# Side-chain requirements of a minibinder against YgiN

The target is the putative quinol monooxygenase YgiN from Pseudomonadota: MIHVVAIITTEAGKRAEVLEAFAKIVPLVHAESGCIEYQPVTDADGAGSNQTPLGPDTFIVAEKWASMDELKAHSASDHMAEYARTVKGLIAGRKVHILN

The starting design is a 73-residue minibinder: QPLSEEERERLKRRFARLMREGFRAQFRRLGLPVDEEAIEDFVEKYGPAFAKLSDDEQRSRLRNLERYLRELQ

Structure prediction before any mutation:
């Protein structure tokens, strides 16, 4: 079981546009071998003072993969490459934590 | 066993249907307006790529998509 936390910071005001592009590839990722969880997430409402906000220009992709090889194949997929082309210039930062 | 042409066409239609359902679900979950024209453009883009996959890969992707959509219910 491989856990991934991808922290994506967009250029200011661009998060909705990036999420639209990302939402298009989510079903394709779930079709991949070894995908167990894959969901873009943003700040929840109603959490109160327990929440450290991501803010309006950040989202997280919460992922689980059955193996490292399958995660690597995901990273090399055509739909991930197409996503990267679509959002080129809209991403200010990306931090990816690969965990077990 | 190799798939017949009729079976391959049926799998292509099933892939397109499941992709549309997954698309709509993600747009709704993220609070994005559901744009049916964008959904159709995307299905047209990835439908041919699916059709070029081997029979086993097509079956595997459909099983994974069906599982994903069941979990969304």
């Amino acid at each position: 079981m491989i856990h991934v936390v991808a922290i994506i910071t967009t250029e200011a005001g661009k998060r909705a546009e990036v999420l639209e592009a990302f939402a298009k590839i989510v079903p394709l990722v779930h079709a991949e071998s070894g995908c167990i969880e894959y969901q873009p997430v943003t700040d929840a409402d109603g959490a109160g003072s327990n929440q450290t906000p991501l803010g309006p220009d950040t989202f997280i992709v919460a992922e689980k993969w059955a193996s490292m090889d399958e995660l690597k194949a995901h990273s090399a997929s055509d739909h991930m490459a197409e996503y990267a082309r679509t959002v080129k210039g809209l991403i200010a930062g990306r931090k990816v934590h690969i965990l077990n | 066993q190799p798939l017949s042409e009729e079976e391959r066409e049926r799998l292509k239609r099933r892939f397109a249907r499941l992709m549309r359902e997954g698309f709509r679900a993600q747009f709704r979950r993220l609070g994005l307006p559901v744009d049916e024209e964008a959904i159709e453009d995307f299905v047209e883009k990835y439908g041919p790529a699916f059709a070029k996959l081997s029979d086993d890969e097509q079956r595997s992707r459909l099983r994974n998509l069906e599982r994903y959509l069941r979990e969304l219910q």

The site centers on a helical stretch of the target that includes Ala23, Lys24, Val26, Pro27, Leu28, His30 and Ala31. It extends to the following loop at Glu32, to strand residues Gln39 and Pro40, and to helical residues His79 and Glu82. The binder meets this surface with three helices and a loop.

All structures and binding effects described here are predictions, not measurements. Each candidate is compared with its parent, the best design so far, and a mutation is carried forward only if it improves on that parent.

## 1. N64D

Asn64, in binder helix 3, rests against target Ala31 and hydrogen-bonds to the backbone of Ala31 and Glu32. Its mutation to aspartate is computed to be strongly unfavorable. The candidate cannot be placed reliably on the target, so its contacts are unknown. A plausible cause is that aspartate cannot donate hydrogen bonds as the amide does, and would present a negative charge to backbone carbonyls.

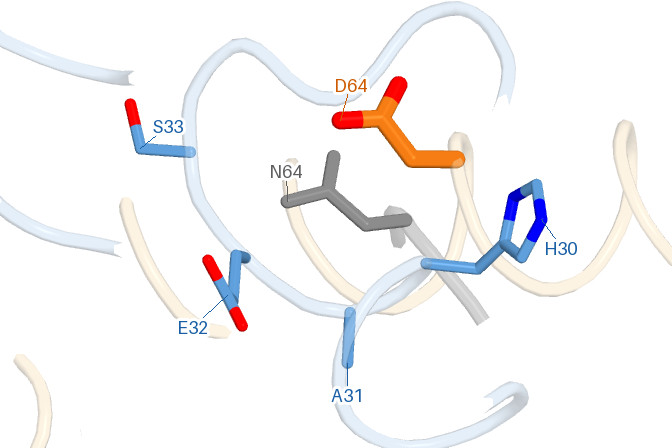
N64D beside target His30, Ala31, Glu32 and Ser33, with the old side chain in gray, the new one in orange and target residues in blue. These views use one predicted model apiece and draw its polar contacts as dashes; only those that persist from model to model count as bonds in the text.

## 2. Q26M

Methionine replaces Gln26 of binder helix 1, which lies against target Ala23 and Val26 and hydrogen-bonds to Gln39. The change is computed to be unfavorable. Methionine keeps the nonpolar contacts and adds target Pro40, but the hydrogen bond disappears, as does the contact of binder Arg29 with Gln39. In this parent, the added packing apparently does not cover those losses.

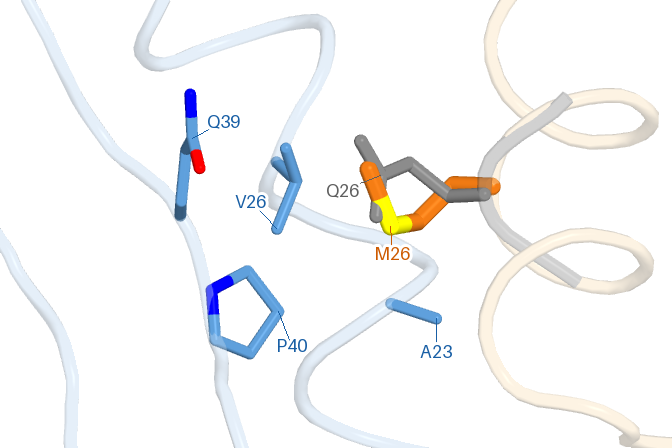
Q26M with target Ala23, Val26, Gln39 and Pro40.

## 3. L30V

One turn along, binder Leu30 contacts target Ala23 and Pro40. Shortening it to valine is computed to be unfavorable. Valine only grazes these residues and Gln39, which suggests that leucine's reach is needed to fill the space between the target's helix and strand.

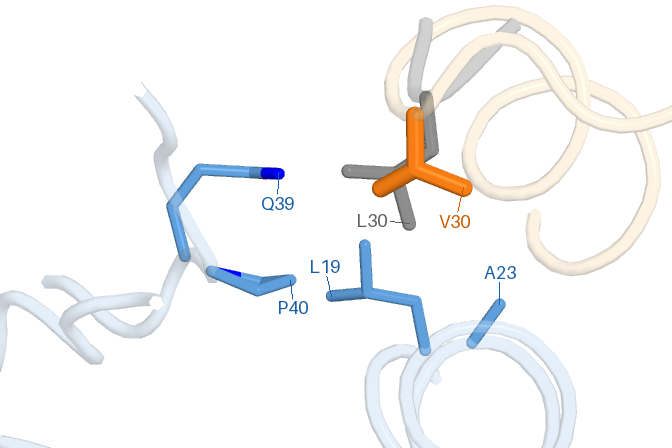
L30V with target Leu19, Ala23, Gln39 and Pro40.

## 4. Y68L

Tyr68 of binder helix 3 lies on target Pro27 and His30. A leucine here is computed to be unfavorable. It retains only His30, and binder Asn64 loses its hold on target Ala31. New hydrogen bonds from binder Arg29 and Arg67 to the backbone of target Pro40 and Ile36, respectively, seem insufficient to replace the broad aromatic surface.

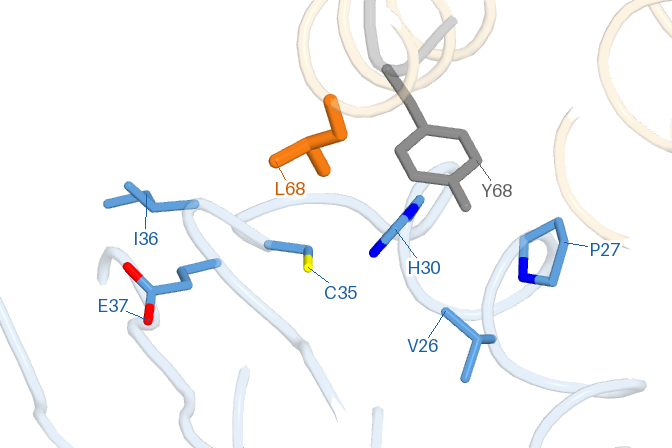
Y68L with target Val26, Pro27, His30, Cys35, Ile36 and Glu37.

## 5. R61G

This candidate removes the side chain of Arg61, in binder helix 3, which leans on target Ala31. The computed effect is unfavorable. Glycine hardly reaches Ala31, and binder Asn64 also disengages from it, although binder Arg29 gains a hydrogen bond to the target's Pro40 backbone and binder Tyr68 meets target Val26. Lost packing and glycine's low helix propensity may both contribute.

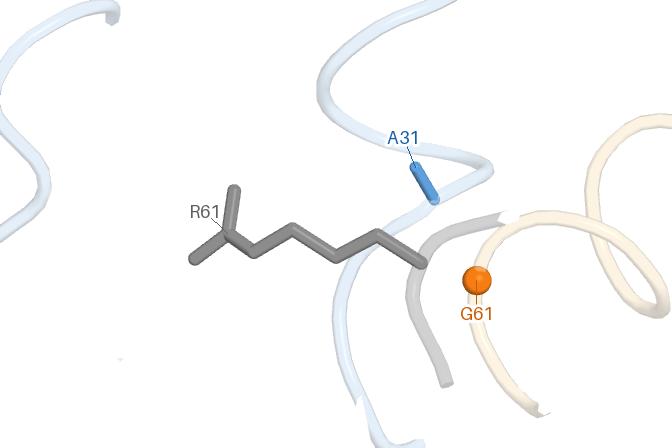
R61G with target Ala31.

## 6. R67K

Binder Arg67, also in helix 3, makes only glancing contact with target Cys35. Exchanging it for lysine is computed to be neutral, and the parent stands. Lysine forms no persistent contact with the target, consistent with a peripheral position where either cation serves.

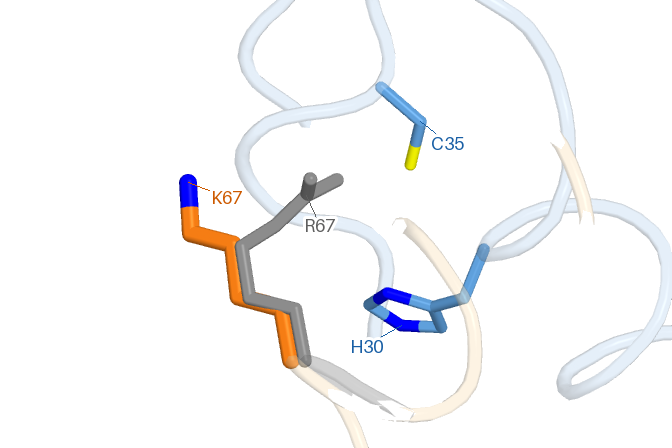
R67K with target His30 and Cys35.

## 7. K45R

In binder helix 2, Lys45 lies against target Glu82 and forms a salt bridge with it. Arginine is computed to make little difference and is not adopted. It keeps the salt bridge without the packing, so the charge pair is probably what matters.

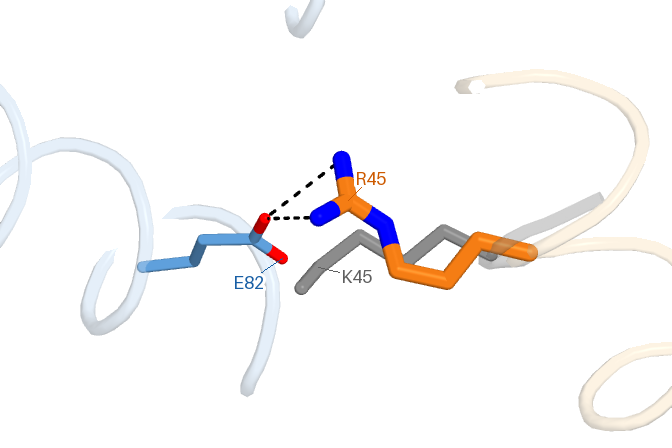
K45R with target Glu82.

## 8. Q26L

Leucine now replaces binder Gln26, the neighbor of target Ala23 and Val26 and hydrogen-bond partner of Gln39. This mutation is computed to be unfavorable. Like methionine, leucine keeps the packing and reaches target Pro40, while both the hydrogen bond and binder Arg29's contact with Gln39 are lost. The shared pattern suggests that this parent benefits from engaging Gln39.

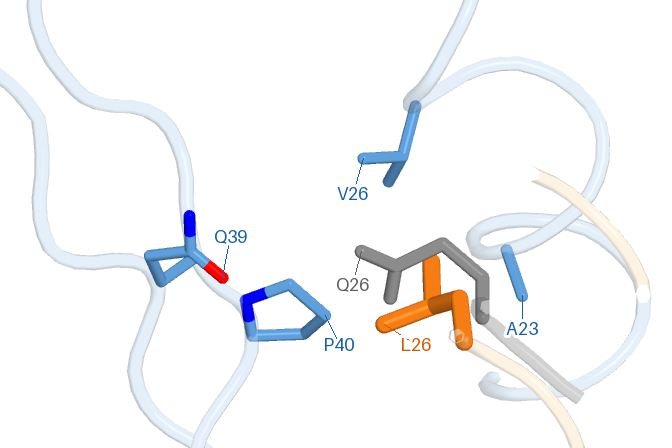
Q26L with target Ala23, Val26, Gln39 and Pro40.

## 9. F42W

Phe42 of binder helix 2 sits against target Lys24, Ile25 and Leu28. Enlarging it to tryptophan is computed to be roughly neutral, leaving the parent unchanged. The indole keeps Lys24 but trades Ile25 and Leu28 for target Glu82. Either the exchange balances out or the original contacts contribute little.

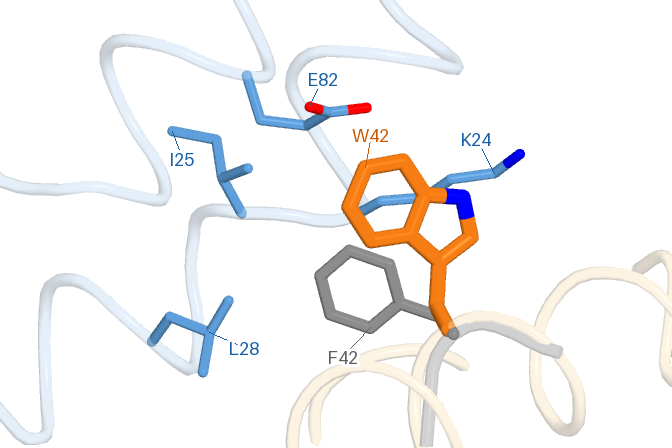
F42W with target Lys24, Ile25, Leu28 and Glu82.

## 10. Y68W

Tryptophan replaces binder Tyr68, whose ring covers target Pro27 and His30. The mutation is computed to be favorable, and this candidate becomes the parent. Trp68 keeps those contacts, extends to target Val26 and hydrogen-bonds to His30. Taken with the leucine result, this suggests that the patch rewards a large, flat ring bearing a polar group.

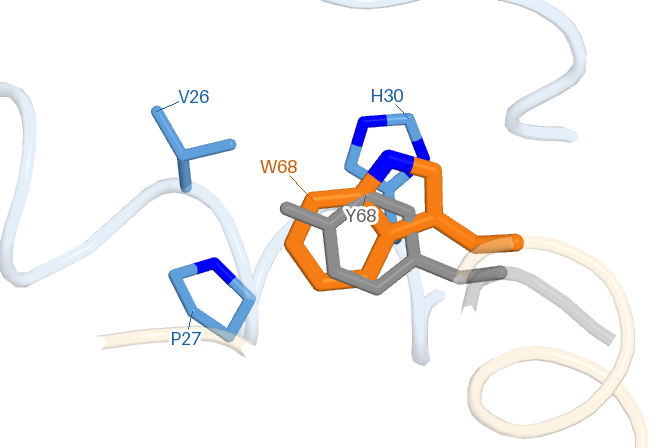
Y68W with target Val26, Pro27 and His30.

## 11. K45Y

Binder Lys45, which contacts target Glu82 and pairs with its charge, is changed to tyrosine. The result is computed to be unfavorable. Tyrosine scarcely meets Glu82 and cannot form the salt bridge. Since arginine is tolerated, loss of the positive charge is the likely cause.

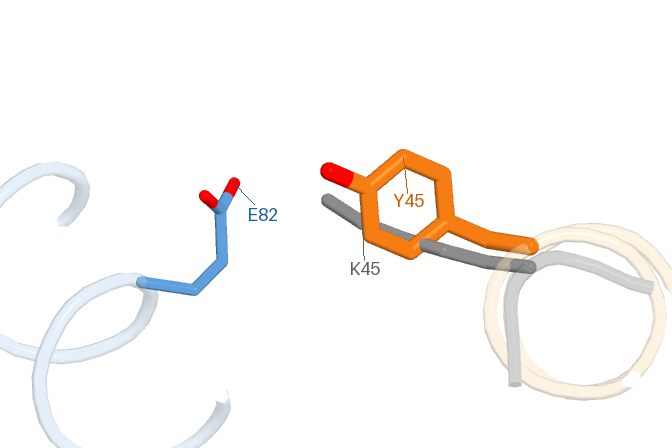
K45Y with target Glu82.

## 12. F23G

Phe23 in binder helix 1 rests on target Lys24. Its replacement by glycine is computed to be favorable, and F23G joins Y68W in the parent. Gly23 only brushes target Ala23 and Pro27. Binder Gln26 regains a contact with target Ala23 that the previous parent lacks, while binder Lys45 loses its packing against target Glu82. Glycine usually destabilizes a helix, but removing the bulky ring may let this one settle better on the target.

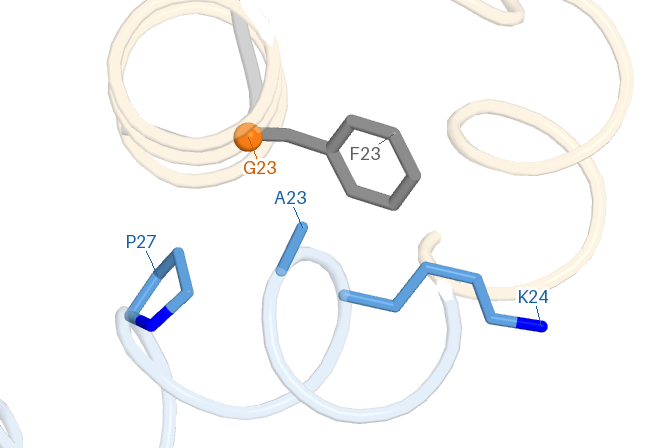
F23G with target Ala23, Lys24 and Pro27.

## 13. R61V

Valine takes the place of binder Arg61, which contacts target Ala31. It is computed to be strongly unfavorable. Valine still touches Ala31, but contacts shift elsewhere: binder Met19, Gln26 and Arg29 lose target Leu28, Ala23 and Gln39, respectively. Binder Gln26 and Leu65 gain target Pro40 and His30, and binder Asp35 forms a salt bridge with target Lys24. The β-branched residue may disturb helix 3 and alter how the whole binder sits.

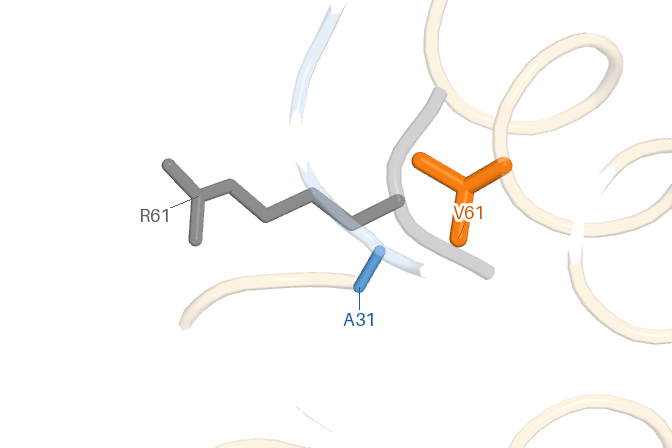
R61V with target Ala31.

## 14. F42T

Binder Phe42, in contact with target Lys24, Ile25 and Leu28, is reduced to threonine. This change is computed to be favorable and is carried forward with F23G/Y68W. Threonine makes only marginal contact with Lys24 and Leu28, so its contacts do not explain the gain. Relief of crowding is possible, although tryptophan carries no evident penalty in the earlier parent.

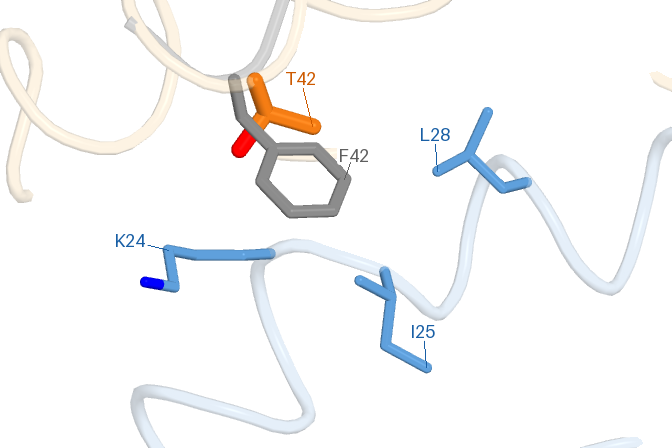
F42T with target Lys24, Ile25 and Leu28.

## 15. Q26M

Q26M recurs in the F23G/F42T/Y68W parent, where binder Gln26 contacts target Ala23 and Val26 and hydrogen-bonds to Gln39. Here it is computed to be neutral, and glutamine stays. Methionine again exchanges the hydrogen bond for target Pro40, while binder Arg29 and Ala38 lose target Gln39 and Lys24, respectively. The local changes resemble those in candidate 2, so their cost appears to depend on the surrounding sequence.

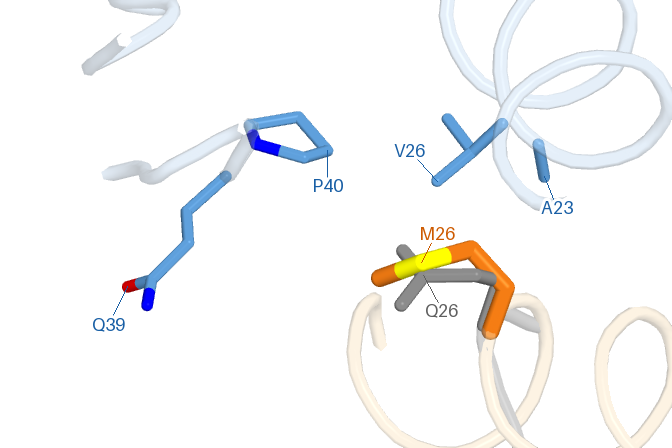
Q26M with target Ala23, Val26, Gln39 and Pro40.

## 16. R61P

Binder Arg61, lying against target Ala31, is mutated to proline. The substitution is computed to be unfavorable. Proline makes little contact with Ala31 and lacks the backbone NH used in helical hydrogen bonding. Glycine, valine and proline are all poorer helix formers than arginine, which offers a common explanation, though not for valine's especially large penalty.

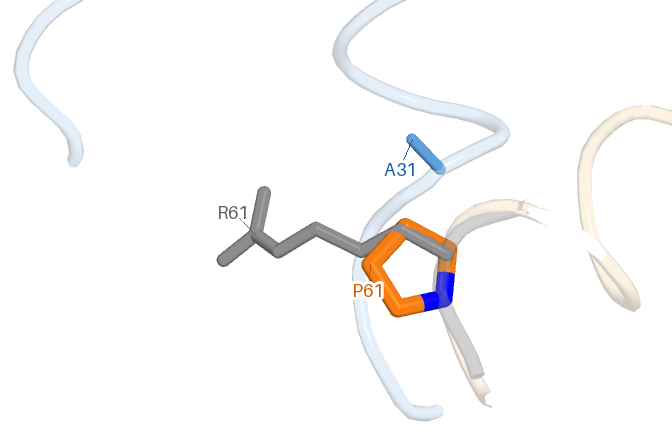
R61P with target Ala31.

## 17. L65F

Leu65 of binder helix 3 fits against target Pro27 and Ala31. Phenylalanine at this position is computed to be strongly unfavorable. The ring touches the same residues, but binder Met19 loses target Pro27. It may crowd a closely fitted part of the interface, although this modest change in contacts does not account for the size of the effect.

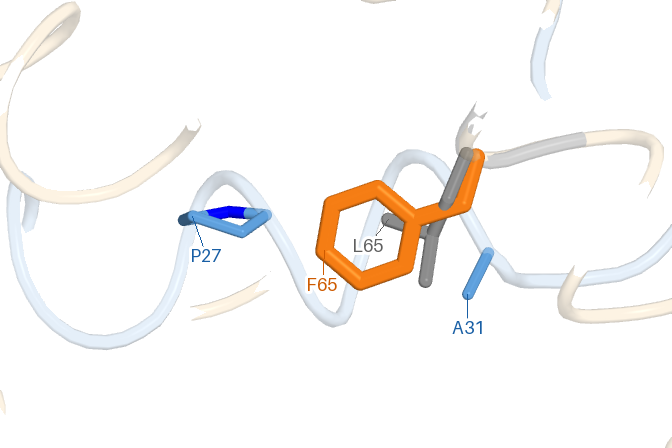
L65F with target Pro27 and Ala31.

## 18. E5P

Glu5, near the start of binder helix 1, has no lasting contact with the target. Its mutation to proline is computed to be essentially neutral and is not kept. Proline likewise stays clear of the target, and is probably tolerated because the first turn of a helix does not need its backbone NH.

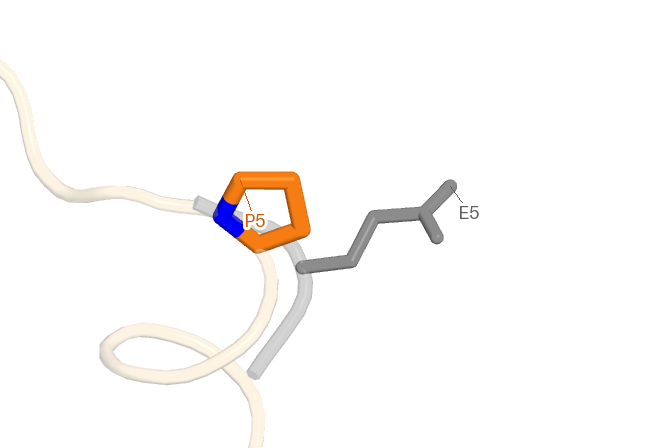
E5P, with no target residue near enough to be drawn.

## The resulting design and the preferences of the site

The best design is F23G/F42T/Y68W, which has a confidently predicted interface and is computed to be far more favorable than the start: QPLSEEERERLKRRFARLMREGGRAQFRRLGLPVDEEAIEDTVEKYGPAFAKLSDDEQRSRLRNLERWLRELQ

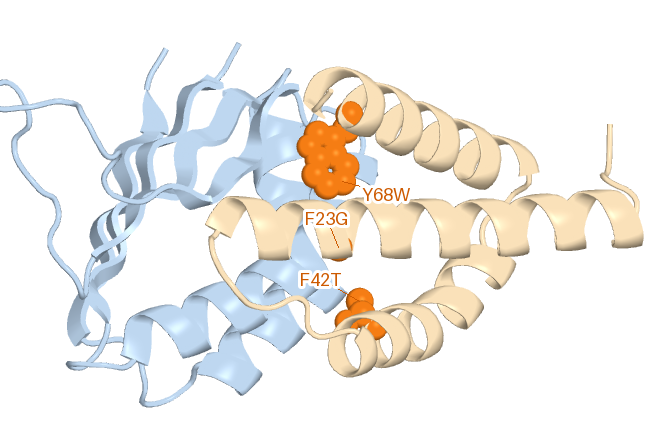
The final complex, with the target in pale blue, the binder in pale orange and side chains that differ from the start as orange spheres.

In the modelled complex, binder Met19, Gln26, Phe27, Leu30 and Leu32 cover the target helix from Ala16 to Leu28, with Gln26, Arg29 and Leu30 reaching the target strand at Gln39 and Pro40. Binder Lys45 and Tyr46 meet target Glu82 and His79, while binder Arg61, Asn64, Leu65 and Trp68 engage the target from Val26 to Glu32.

On binder helix 3, the predictions favor a neutral amide at 64 to bond with the target backbone, leucine at 65, tryptophan at 68 and a helix-compatible residue such as arginine at 61. Elsewhere in the binder they favor leucine's reach at 30, a positive charge at 45 and glutamine at 26, although methionine matches it in the final background. At 23 and 42 they prefer glycine and threonine to phenylalanine, so more direct contact is not always an advantage. The changes most to be avoided, according to the predictions, are aspartate at 64, phenylalanine at 65 and valine at 61, all in the helix that faces target Ala31.